The target is subunit IIA of a PTS lactose/cellobiose transporter from Coriobacteriales. The site is a helical surface that mixes hydrophobic side chains with polar and charged ones, and the binder is a nanobody of 116 residues.

Target sequence: MTQNEAQAISLEIIANAGDAFSNFYQAIHSAREGNFNEADRLVEEGKKALNEAHNAQTRMLTEEAQGKDVPVGIIVAHSQDHLMSAILFECVAKEFILLYREKFQTAENQVVSKEVTS

Starting nanobody: QVQLQESGGGLVQAGGSLRLSCAASGNISSIYFMGWYRQAPGKEREFVAGILSDITGYADSVKGRFTISRDNAKNTVYLQMNSLKPEDTAVYYCAANDASTGMNYWGQGTQVTVSS

Backbone model:
């Protein structure tokens, strides 16, 4: 694979990883407000973007696994940082959404308990 | 925050050309990547072109027809679209990636319509 091809794939990875990261970030904010349908939609959009970034990376990995040269430079390395950050952030975002769901469920249970005992 | 403003969309006949612009403002000190996505009706948003410093990349569907460029003095990225096809009809969105957070910022989009 040529240097220009590796650079182009790297830009595609950065773009899609950033899209994924932004969707996961917004999903946490929606969950904080109790908008769980919107949070779930945003997680799904983020997963689609992350899959696109992974597909782009797979084109490089496949060539390297076949014994072909894959040029390595700063932009290729930088793209991996963006991809790994988005992958990690998906996990973190899902945990925050669960935490917010539990928070809202606890508030509902307290309202129900107060009504029963009063 | 980062504000992105697209311009240059419109109606053009197949084989024609358009030039899109995207001006960035606000807290842009960590904005190194800028690019373009597009979304046709009923389709998912797709990557079109990106630029980081002087490095450019293109989706296969536009390679050789579209050129991305950047004017650092104006904090503006351009998409020169030549040999336009009806399949290029979409809303084109400018994107910028903040290197300090990994987040993308998006413009509101500009409509490009290519008539046969």
């Amino acid at each position: 694979m040529t240097q220009n091809e590796a650079q182009a794939i790297s830009l595609e990875i950065i773009a899609n990883a950033g899209d994924a990261f932004s969707n996961f970030y917004q999903a946490i904010h929606s969950a904080r407000e109790g908008n769980f349908n919107e949070a779930d939609r945003l997680v799904e959009e983020g997963k689609k973007a992350l899959n696109e970034a992974h597909n782009a990376q797979t084109r490089m990995l496949t060539e390297e696994a076949q014994g072909k040269d894959v040029p390595v430079g700063i932009i290729v390395a930088h793209s991996q940082d963006h991809l790994m950050s988005a992958i990690l952030f998906e996990c973190v975002a899902k945990e925050f959404i669960l935490l917010y769901r539990e928070k809202f469920q606890t508030a509902e249970n307290q309202v129900v308990s107060k009504e029963v005992t009063s | 925050q980062v504000q992105l403003q697209e311009s240059g969309g419109g109606l053009v006949q197949a084989g024609g050309s358009l030039r899109l612009s995207c001006a960035a403002s606000g807290n842009i000190s960590s904005i190194y990547f800028m690019g373009w996505y597009r979304q046709a009706p009923g389709k998912e948003r797709e990557f079109v072109a990106g630029i980081l410093s002087d490095i450019t990349g293109y989706a296969d569907s536009v390679k050789g027809r579209f050129t991305i460029s950047r004017d650092n003095a104006k904090n503006t990225v351009y998409l020169q679209m030549n040999s336009l096809k009806p399949e290029d009809t979409a809303v084109y969105y400018c994107a910028a990636n903040d290197a300090s957070t990994g987040m993308n910022y998006w413009g509101q989009g500009t409509q490009v319509t290519v008539s046969s």

Every structure and binding effect described here is computed, and none is measured. Numbering is sequential along each chain and follows no antibody scheme. All substitutions are in the binder, and each candidate is built from, and compared with, the best design so far.

## Candidate 1: positions 50 and 57

What would you expect Gly50 to Phe with Gly57 to Leu to do to binding? Probably weaken it greatly. Both CDR2 glycines graze target Leu11, and Gly57 also grazes target Ala8. The candidate has no reliable pose. There may be too little room for these side chains, though the pair cannot be judged separately.

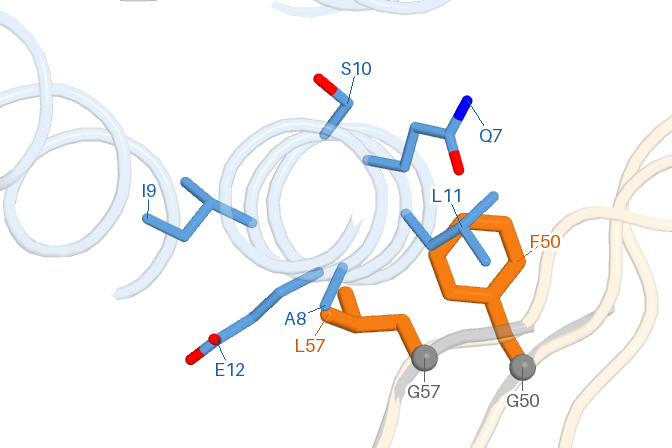
Gly50 to Phe and Gly57 to Leu are laid onto the earlier pose beside target residues Gln7 through Glu12, with old side chains gray, new ones orange and the target's blue. The close-ups each come from a single predicted structure, whose polar contacts are dashed; only those that persist from model to model count as bonds in the text.

## Candidate 2: positions 33 and 57

Would Phe33 to Gln with Gly57 to Tyr compromise the binder's hold? Yes, severely, by prediction. Phe33 in CDR1 rests on target Leu11, Ile14 and Ala15, and the candidate cannot be placed with confidence. Polar glutamine may suit that hydrophobic patch poorly, or tyrosine may crowd position 57.

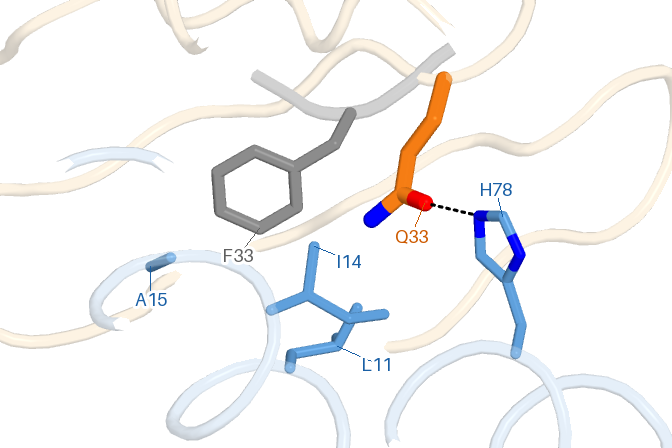
Phe33 to Gln is shown with target Leu11, Ile14, Ala15 and His78.

## Candidate 3: positions 33 and 52

Does Phe33 to Leu with Leu52 to Ile leave less affinity? Yes, far less is predicted. Both original residues lie against target Leu11, and no dependable pose remains. As both replacements are hydrophobic, size or shape seems to matter too.

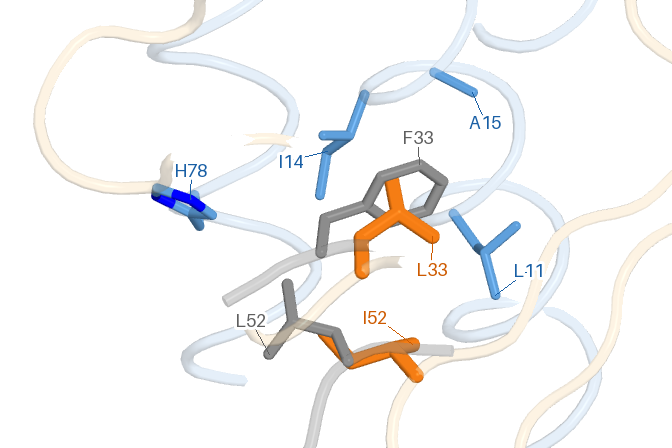
Phe33 to Leu and Leu52 to Ile appear with target Leu11, Ile14, Ala15 and His78.

## Candidate 4: position 50

Should Gly50 to Thr be avoided? Yes, predicted binding drops sharply. Glycine only brushes target Leu11, yet threonine alone leaves the pose uncertain. The position may need glycine's small size or backbone freedom.

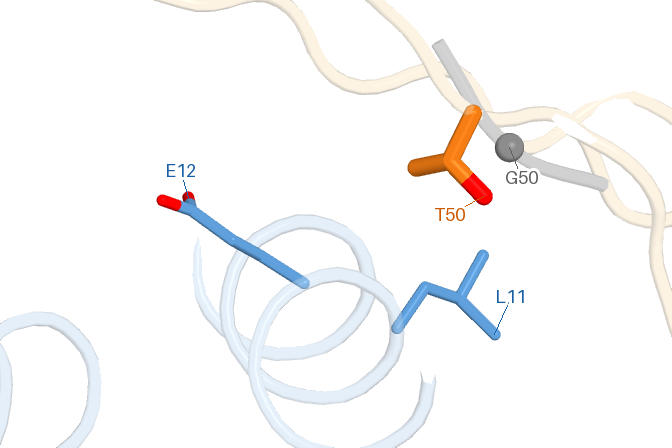
Gly50 to Thr is shown beside target Leu11 and Glu12.

## Candidate 5: positions 57 and 103

Would Gly57 to Leu with Met103 to Ile hurt the grip? Yes, the modelled grip is much weaker. Met103 in CDR3 lies against target Phe21 and Tyr25, and the candidate finds no convincing position. Branched isoleucine may fit those rings less well than flexible methionine, but Leu57 could equally be responsible.

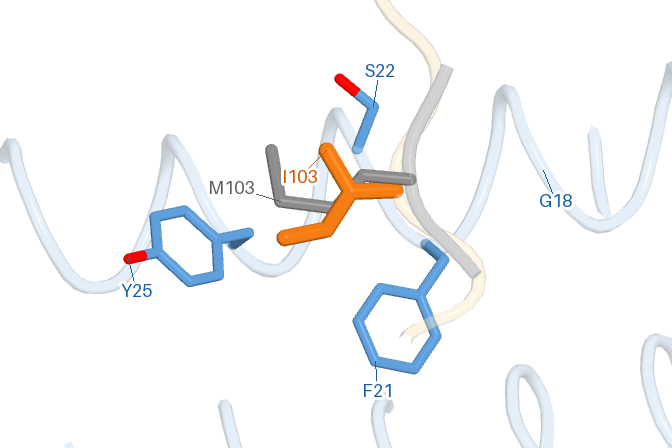
Met103 to Ile appears with target Gly18, Phe21, Ser22 and Tyr25.

## Candidate 6: position 102

What would Gly102 to Ala do to binding, if anything? Probably next to nothing. Glycine skims target Gly18, Phe21 and His82, while alanine packs against Phe21, and binder Leu52 gains contact with target Ile75. The methyl group fits without a clear benefit, so the starting design stays.

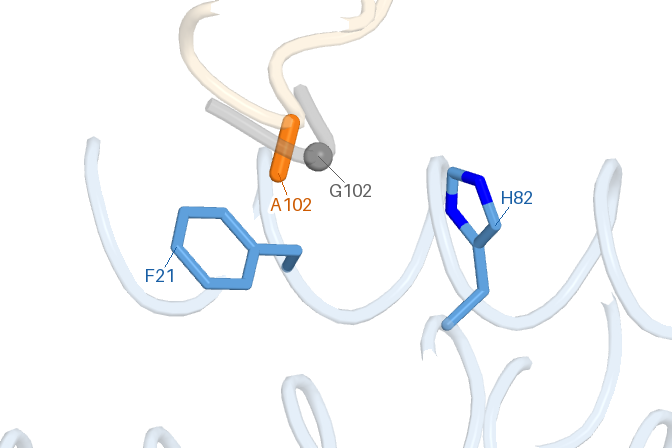
Gly102 to Ala is shown with target Phe21 and His82.

## Candidate 7: positions 32 and 104

Would Tyr32 to Asp with Asn104 to Ser loosen the hold? Unlikely; it would probably tighten, and both substitutions are carried forward. Tyr32 has no steady target contact, and aspartate only grazes target His78.

In CDR3, Asn104 hydrogen-bonds to the backbone of target Ala15, whereas serine bonds to that of target Asp19. Both touch target Gly18 and bond to target Ser22 through their own backbone. Binder Trp106 gains a hydrogen bond to target Asp19, and binder Leu52 packs against target Ile75. Compact serine may let the loop sit better, but neither substitution is tested alone.

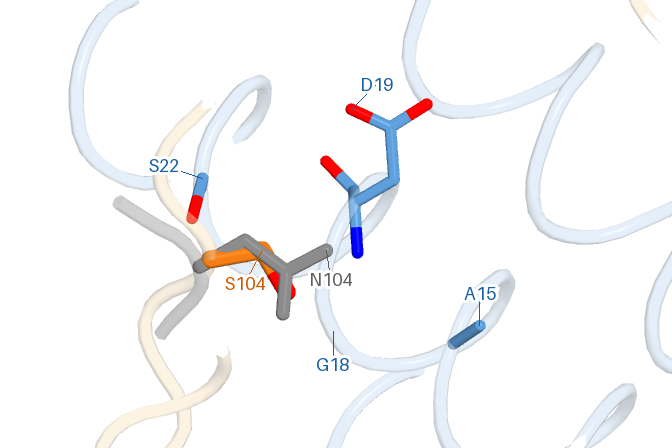
Asn104 to Ser appears with target Ala15, Gly18, Asp19 and Ser22.

## Candidate 8: positions 52 and 104

Does Leu52 to Tyr with Ser104 to Lys retain less affinity? Yes, less is predicted. Tyrosine keeps leucine's contact with target Ile75 and adds packing and a hydrogen bond with target His78. Lysine bonds to the backbone of target Ala15 instead of Asp19. Meanwhile binder Met103 loses target Phe21 and Ser22, and binder Trp106 loses its bond to target Asp19. These losses may outweigh the gains.

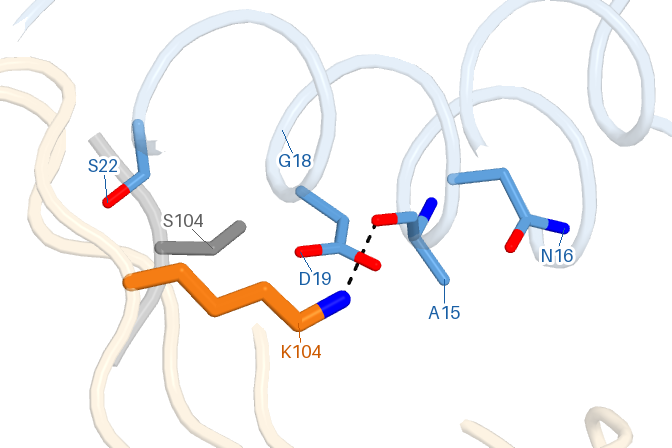
Ser104 to Lys is shown with target Ala15, Asn16, Gly18, Asp19 and Ser22.

## Candidate 9: positions 52 and 57

Should Leu52 to Glu with Gly57 to Asn be avoided? Yes, computed binding falls steeply. Leu52 rests on target Ile75 and Gly57 skims target Ala8 and Leu11, but the candidate has no trustworthy pose. A charge among hydrophobic residues may be costly, as may any side chain at 57.

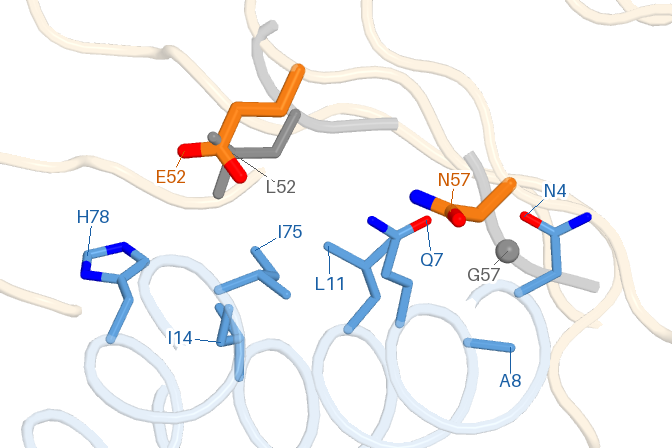
Leu52 to Glu and Gly57 to Asn appear with target residues including Ala8, Leu11, Ile75 and His78.

## Candidate 10: position 104

Would Ser104 to Lys alone hurt the grip? Yes, it is predicted to weaken it greatly. Lysine again bonds to the backbone of target Ala15 and forms no salt bridge with nearby Asp19. Binder Leu52, Met103 and Trp106 lose, respectively, target Ile75, target Phe21 and the hydrogen bond to target Asp19. The long side chain seems to unsettle the interface, and Tyr52 may have softened that effect in candidate 8.

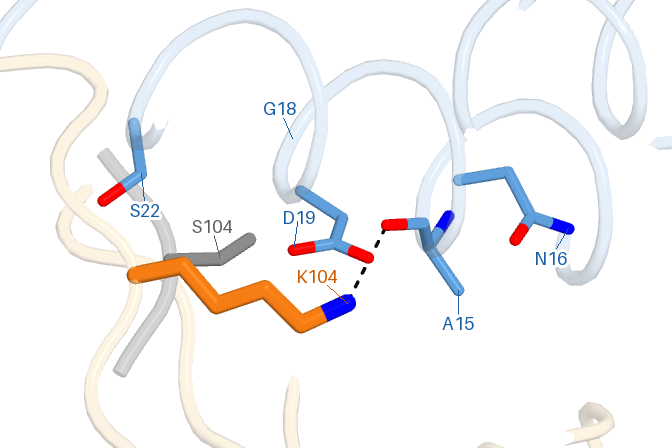
Ser104 to Lys is shown among target Ala15, Asn16, Gly18, Asp19 and Ser22.

## Candidate 11: positions 57 and 104

What would you expect from Gly57 to Asp with Ser104 to Asp? Probably much weaker binding. Serine's hydrogen bonds to target Asp19 and Ser22 give way to an unresolved pose. Target Asp19 could repel the new Asp104, while Asp57 puts a charge near target Leu11.

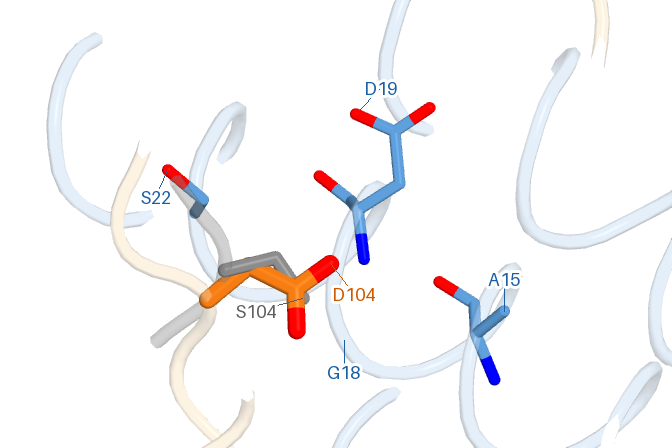
Ser104 to Asp appears with target Ala15, Gly18, Asp19 and Ser22.

## Candidate 12: positions 101 and 102

Would Thr101 to Asp with Gly102 to Trp compromise the hold? Unlikely; the modelled hold tightens, and both are kept. The old residues only brush target Phe21. Tryptophan packs against it, while aspartate makes no steady contact.

Binder Asn97 gains a hydrogen bond to the backbone of target Ile14, Met103 trades target Phe21 for Gln26, and Ser104 stops packing against target Gly18. A broad ring covering Phe21 is a plausible source of the gain, though aspartate may contribute.

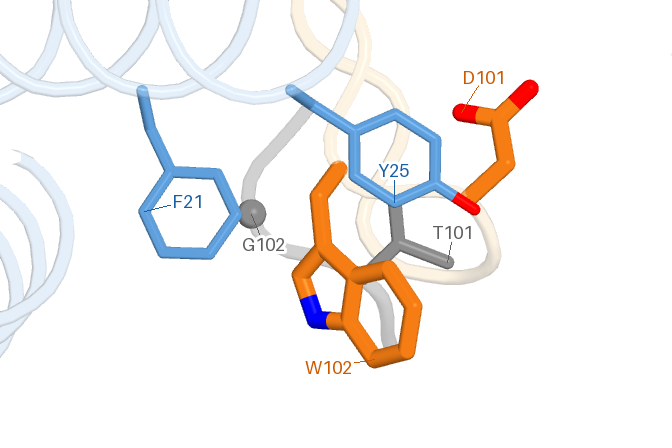
Gly102 to Trp and Thr101 to Asp are shown with target Phe21 and Tyr25.

## Candidate 13: positions 33 and 104

Does Phe33 to Gly with Ser104 to Arg leave less affinity? Yes, far less is expected, and no credible pose emerges. Glycine removes the ring covering target Leu11, Ile14 and Ala15. Arginine adds bulk where serine bonds to the backbone of target Gly18 and Asp19. Either could account for the loss.

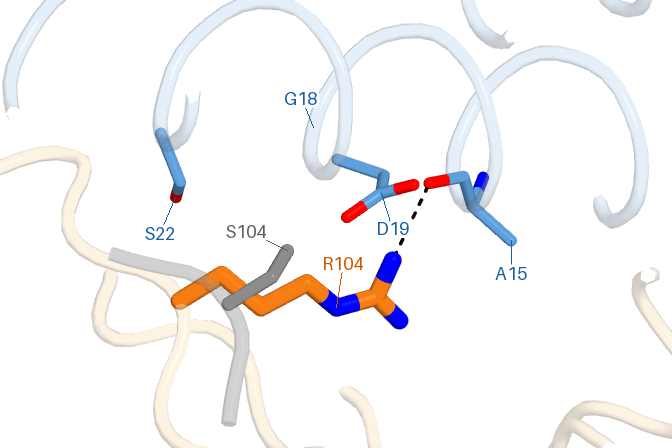
Ser104 to Arg appears with target Ala15, Gly18, Asp19 and Ser22.

## Candidate 14: position 52

Should Leu52 to Ile be avoided? Not necessarily; it is about neutral in the prediction, and leucine stays. Packing moves from target Ile75 to Leu11 and Ile14, one hydrophobic contact traded for others. This hints that Phe33 to Leu caused the loss in candidate 3, although the background differs.

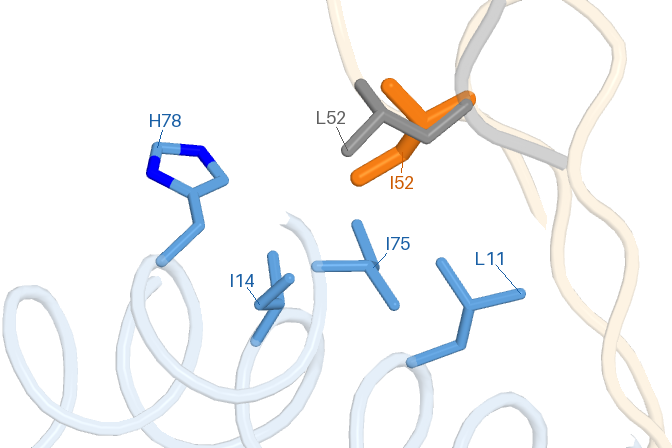
Leu52 to Ile is shown with target Leu11, Ile14, Ile75 and His78.

## Candidate 15: positions 102 and 104

Would Trp102 to Arg with Ser104 to Asn hurt the grip? No, predicted binding holds about steady, and the pair is not adopted. Arginine keeps contact with target Phe21, forms a salt bridge with target Asp81 and hydrogen-bonds to target His82. Asparagine restores its bond to the backbone of target Ala15. Binder Met103 returns from target Gln26 to Phe21, and binder Asn97 loses its bond to target Ile14. Gains and losses appear to balance.

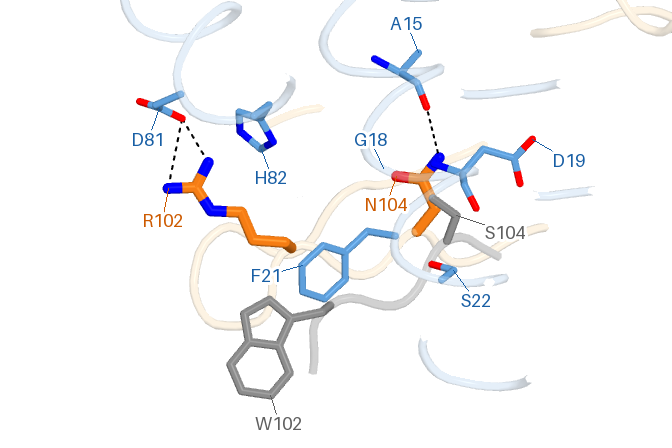
Trp102 to Arg and Ser104 to Asn appear with target residues including Ala15, Phe21, Asp81 and His82.

## Candidate 16: position 50

What would Gly50 to His do to binding? Probably weaken it drastically. Glycine's light touch on target Leu11 is replaced by a pose too uncertain to read. As with threonine, lack of room is a reasonable guess.

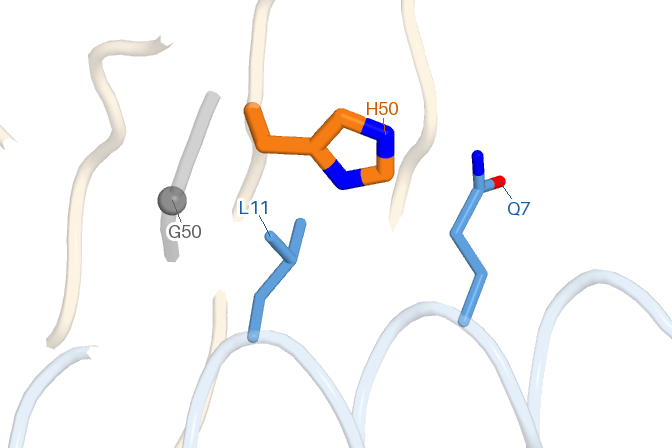
Gly50 to His is shown with target Gln7 and Leu11.

## Candidate 17: position 52

Would Leu52 to Pro compromise the hold? Very likely, and severely. Leucine reaches target Ile75, whereas the proline candidate has no reliable placement. Proline is shorter and constrains the backbone, so it may distort CDR2 where isoleucine does not.

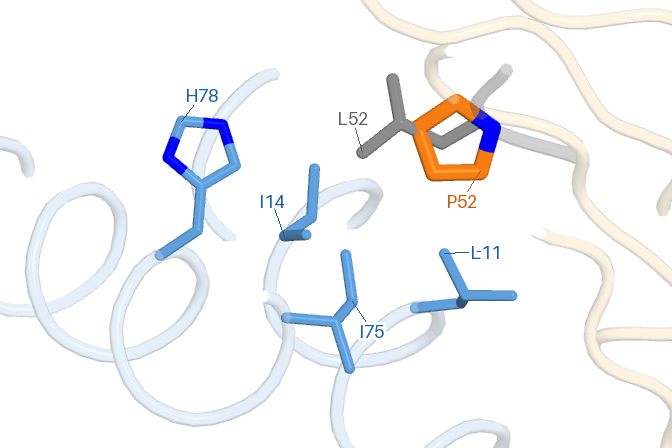
Leu52 to Pro appears with target Leu11, Ile14, Ile75 and His78.

## Candidate 18: position 33

Does Phe33 to Pro retain less affinity? Yes, far less by computation. Proline keeps target Ile14 but loses Leu11 and Ala15. Binder Tyr37 loses its hydrogen bonds to target Asn16, and binder Phe47 loses target Ala15, although Ser104 gains a bond to target Asp19. The phenyl ring appears to support neighboring contacts as well as its own.

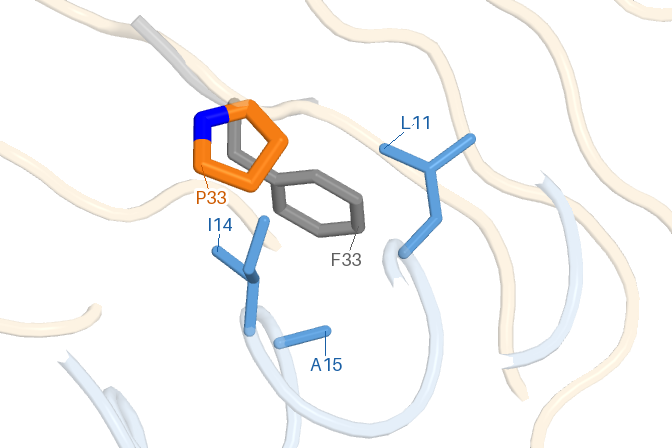
Phe33 to Pro is shown with target Leu11, Ile14 and Ala15.

## Candidate 19: position 58

Should Tyr58 to Val be avoided? No, it boosts predicted binding and is kept. Both residues only graze target Ala8, so direct contacts do not explain the gain. Framework Lys63 of the binder forms a new salt bridge with target Glu5, perhaps through a small shift in fit.

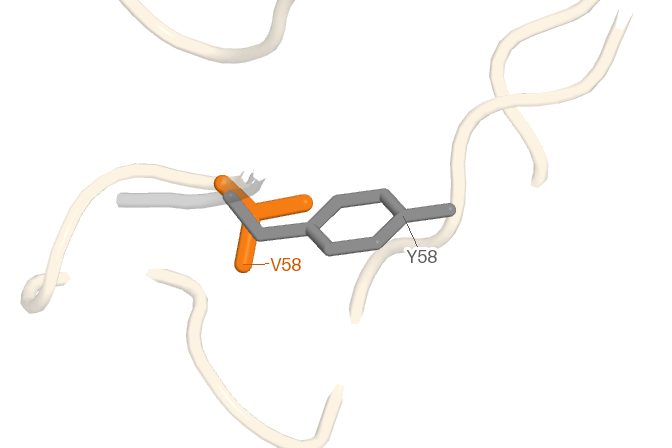
Tyr58 to Val is shown with no target residue close enough to draw.

## What this target wants

The best design overall is candidate 19, which carries Tyr32 to Asp, Tyr58 to Val, Thr101 to Asp, Gly102 to Trp and Asn104 to Ser. Its modelled interface is confident, and its predicted binding is far better than the start's.

Final nanobody: QVQLQESGGGLVQAGGSLRLSCAASGNISSIDFMGWYRQAPGKEREFVAGILSDITGVADSVKGRFTISRDNAKNTVYLQMNSLKPEDTAVYYCAANDASDWMSYWGQGTQVTVSS

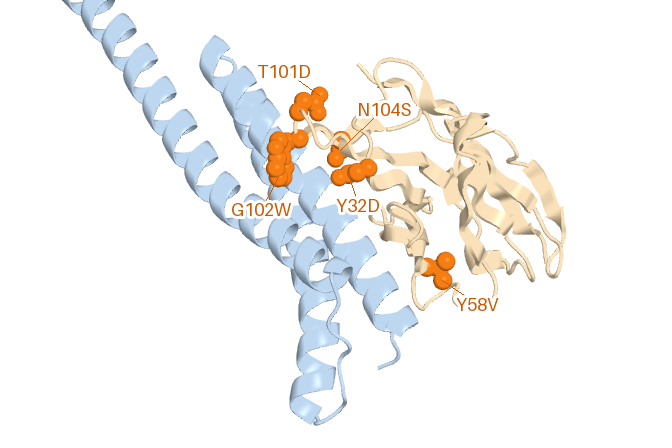
The whole final complex shows the target in pale blue and the binder in pale orange, with side chains that differ from the start as orange spheres.

The predictions favor aromatic cover for target Leu11, Ile14 and Ala15, supplied by binder Phe33 and Phe47, with Tyr37 hydrogen-bonding alongside. In CDR2 they favor leucine or isoleucine at 52 and valine over tyrosine at 58. Binder Ile55 packs against target Gln7 and Ile75, and binder Lys63 pairs with target Glu5.

In CDR3, the favored designs place a large side chain at 102 against target Phe21: tryptophan, or arginine when tested with Asn104. Binder Met103 rests on target Tyr25 and Gln26, Asn97 bonds to the backbone of target Ile14, and Trp106 lies against target Asp19. Position 104 suits a small, uncharged hydrogen-bonding residue such as serine or asparagine.

The predictions argue against replacing binder Phe33 or Gly50, against proline at 52 and against lysine at 104. Other charges at 104 and side chains at 57 also fare poorly, though only ever in combination with another substitution.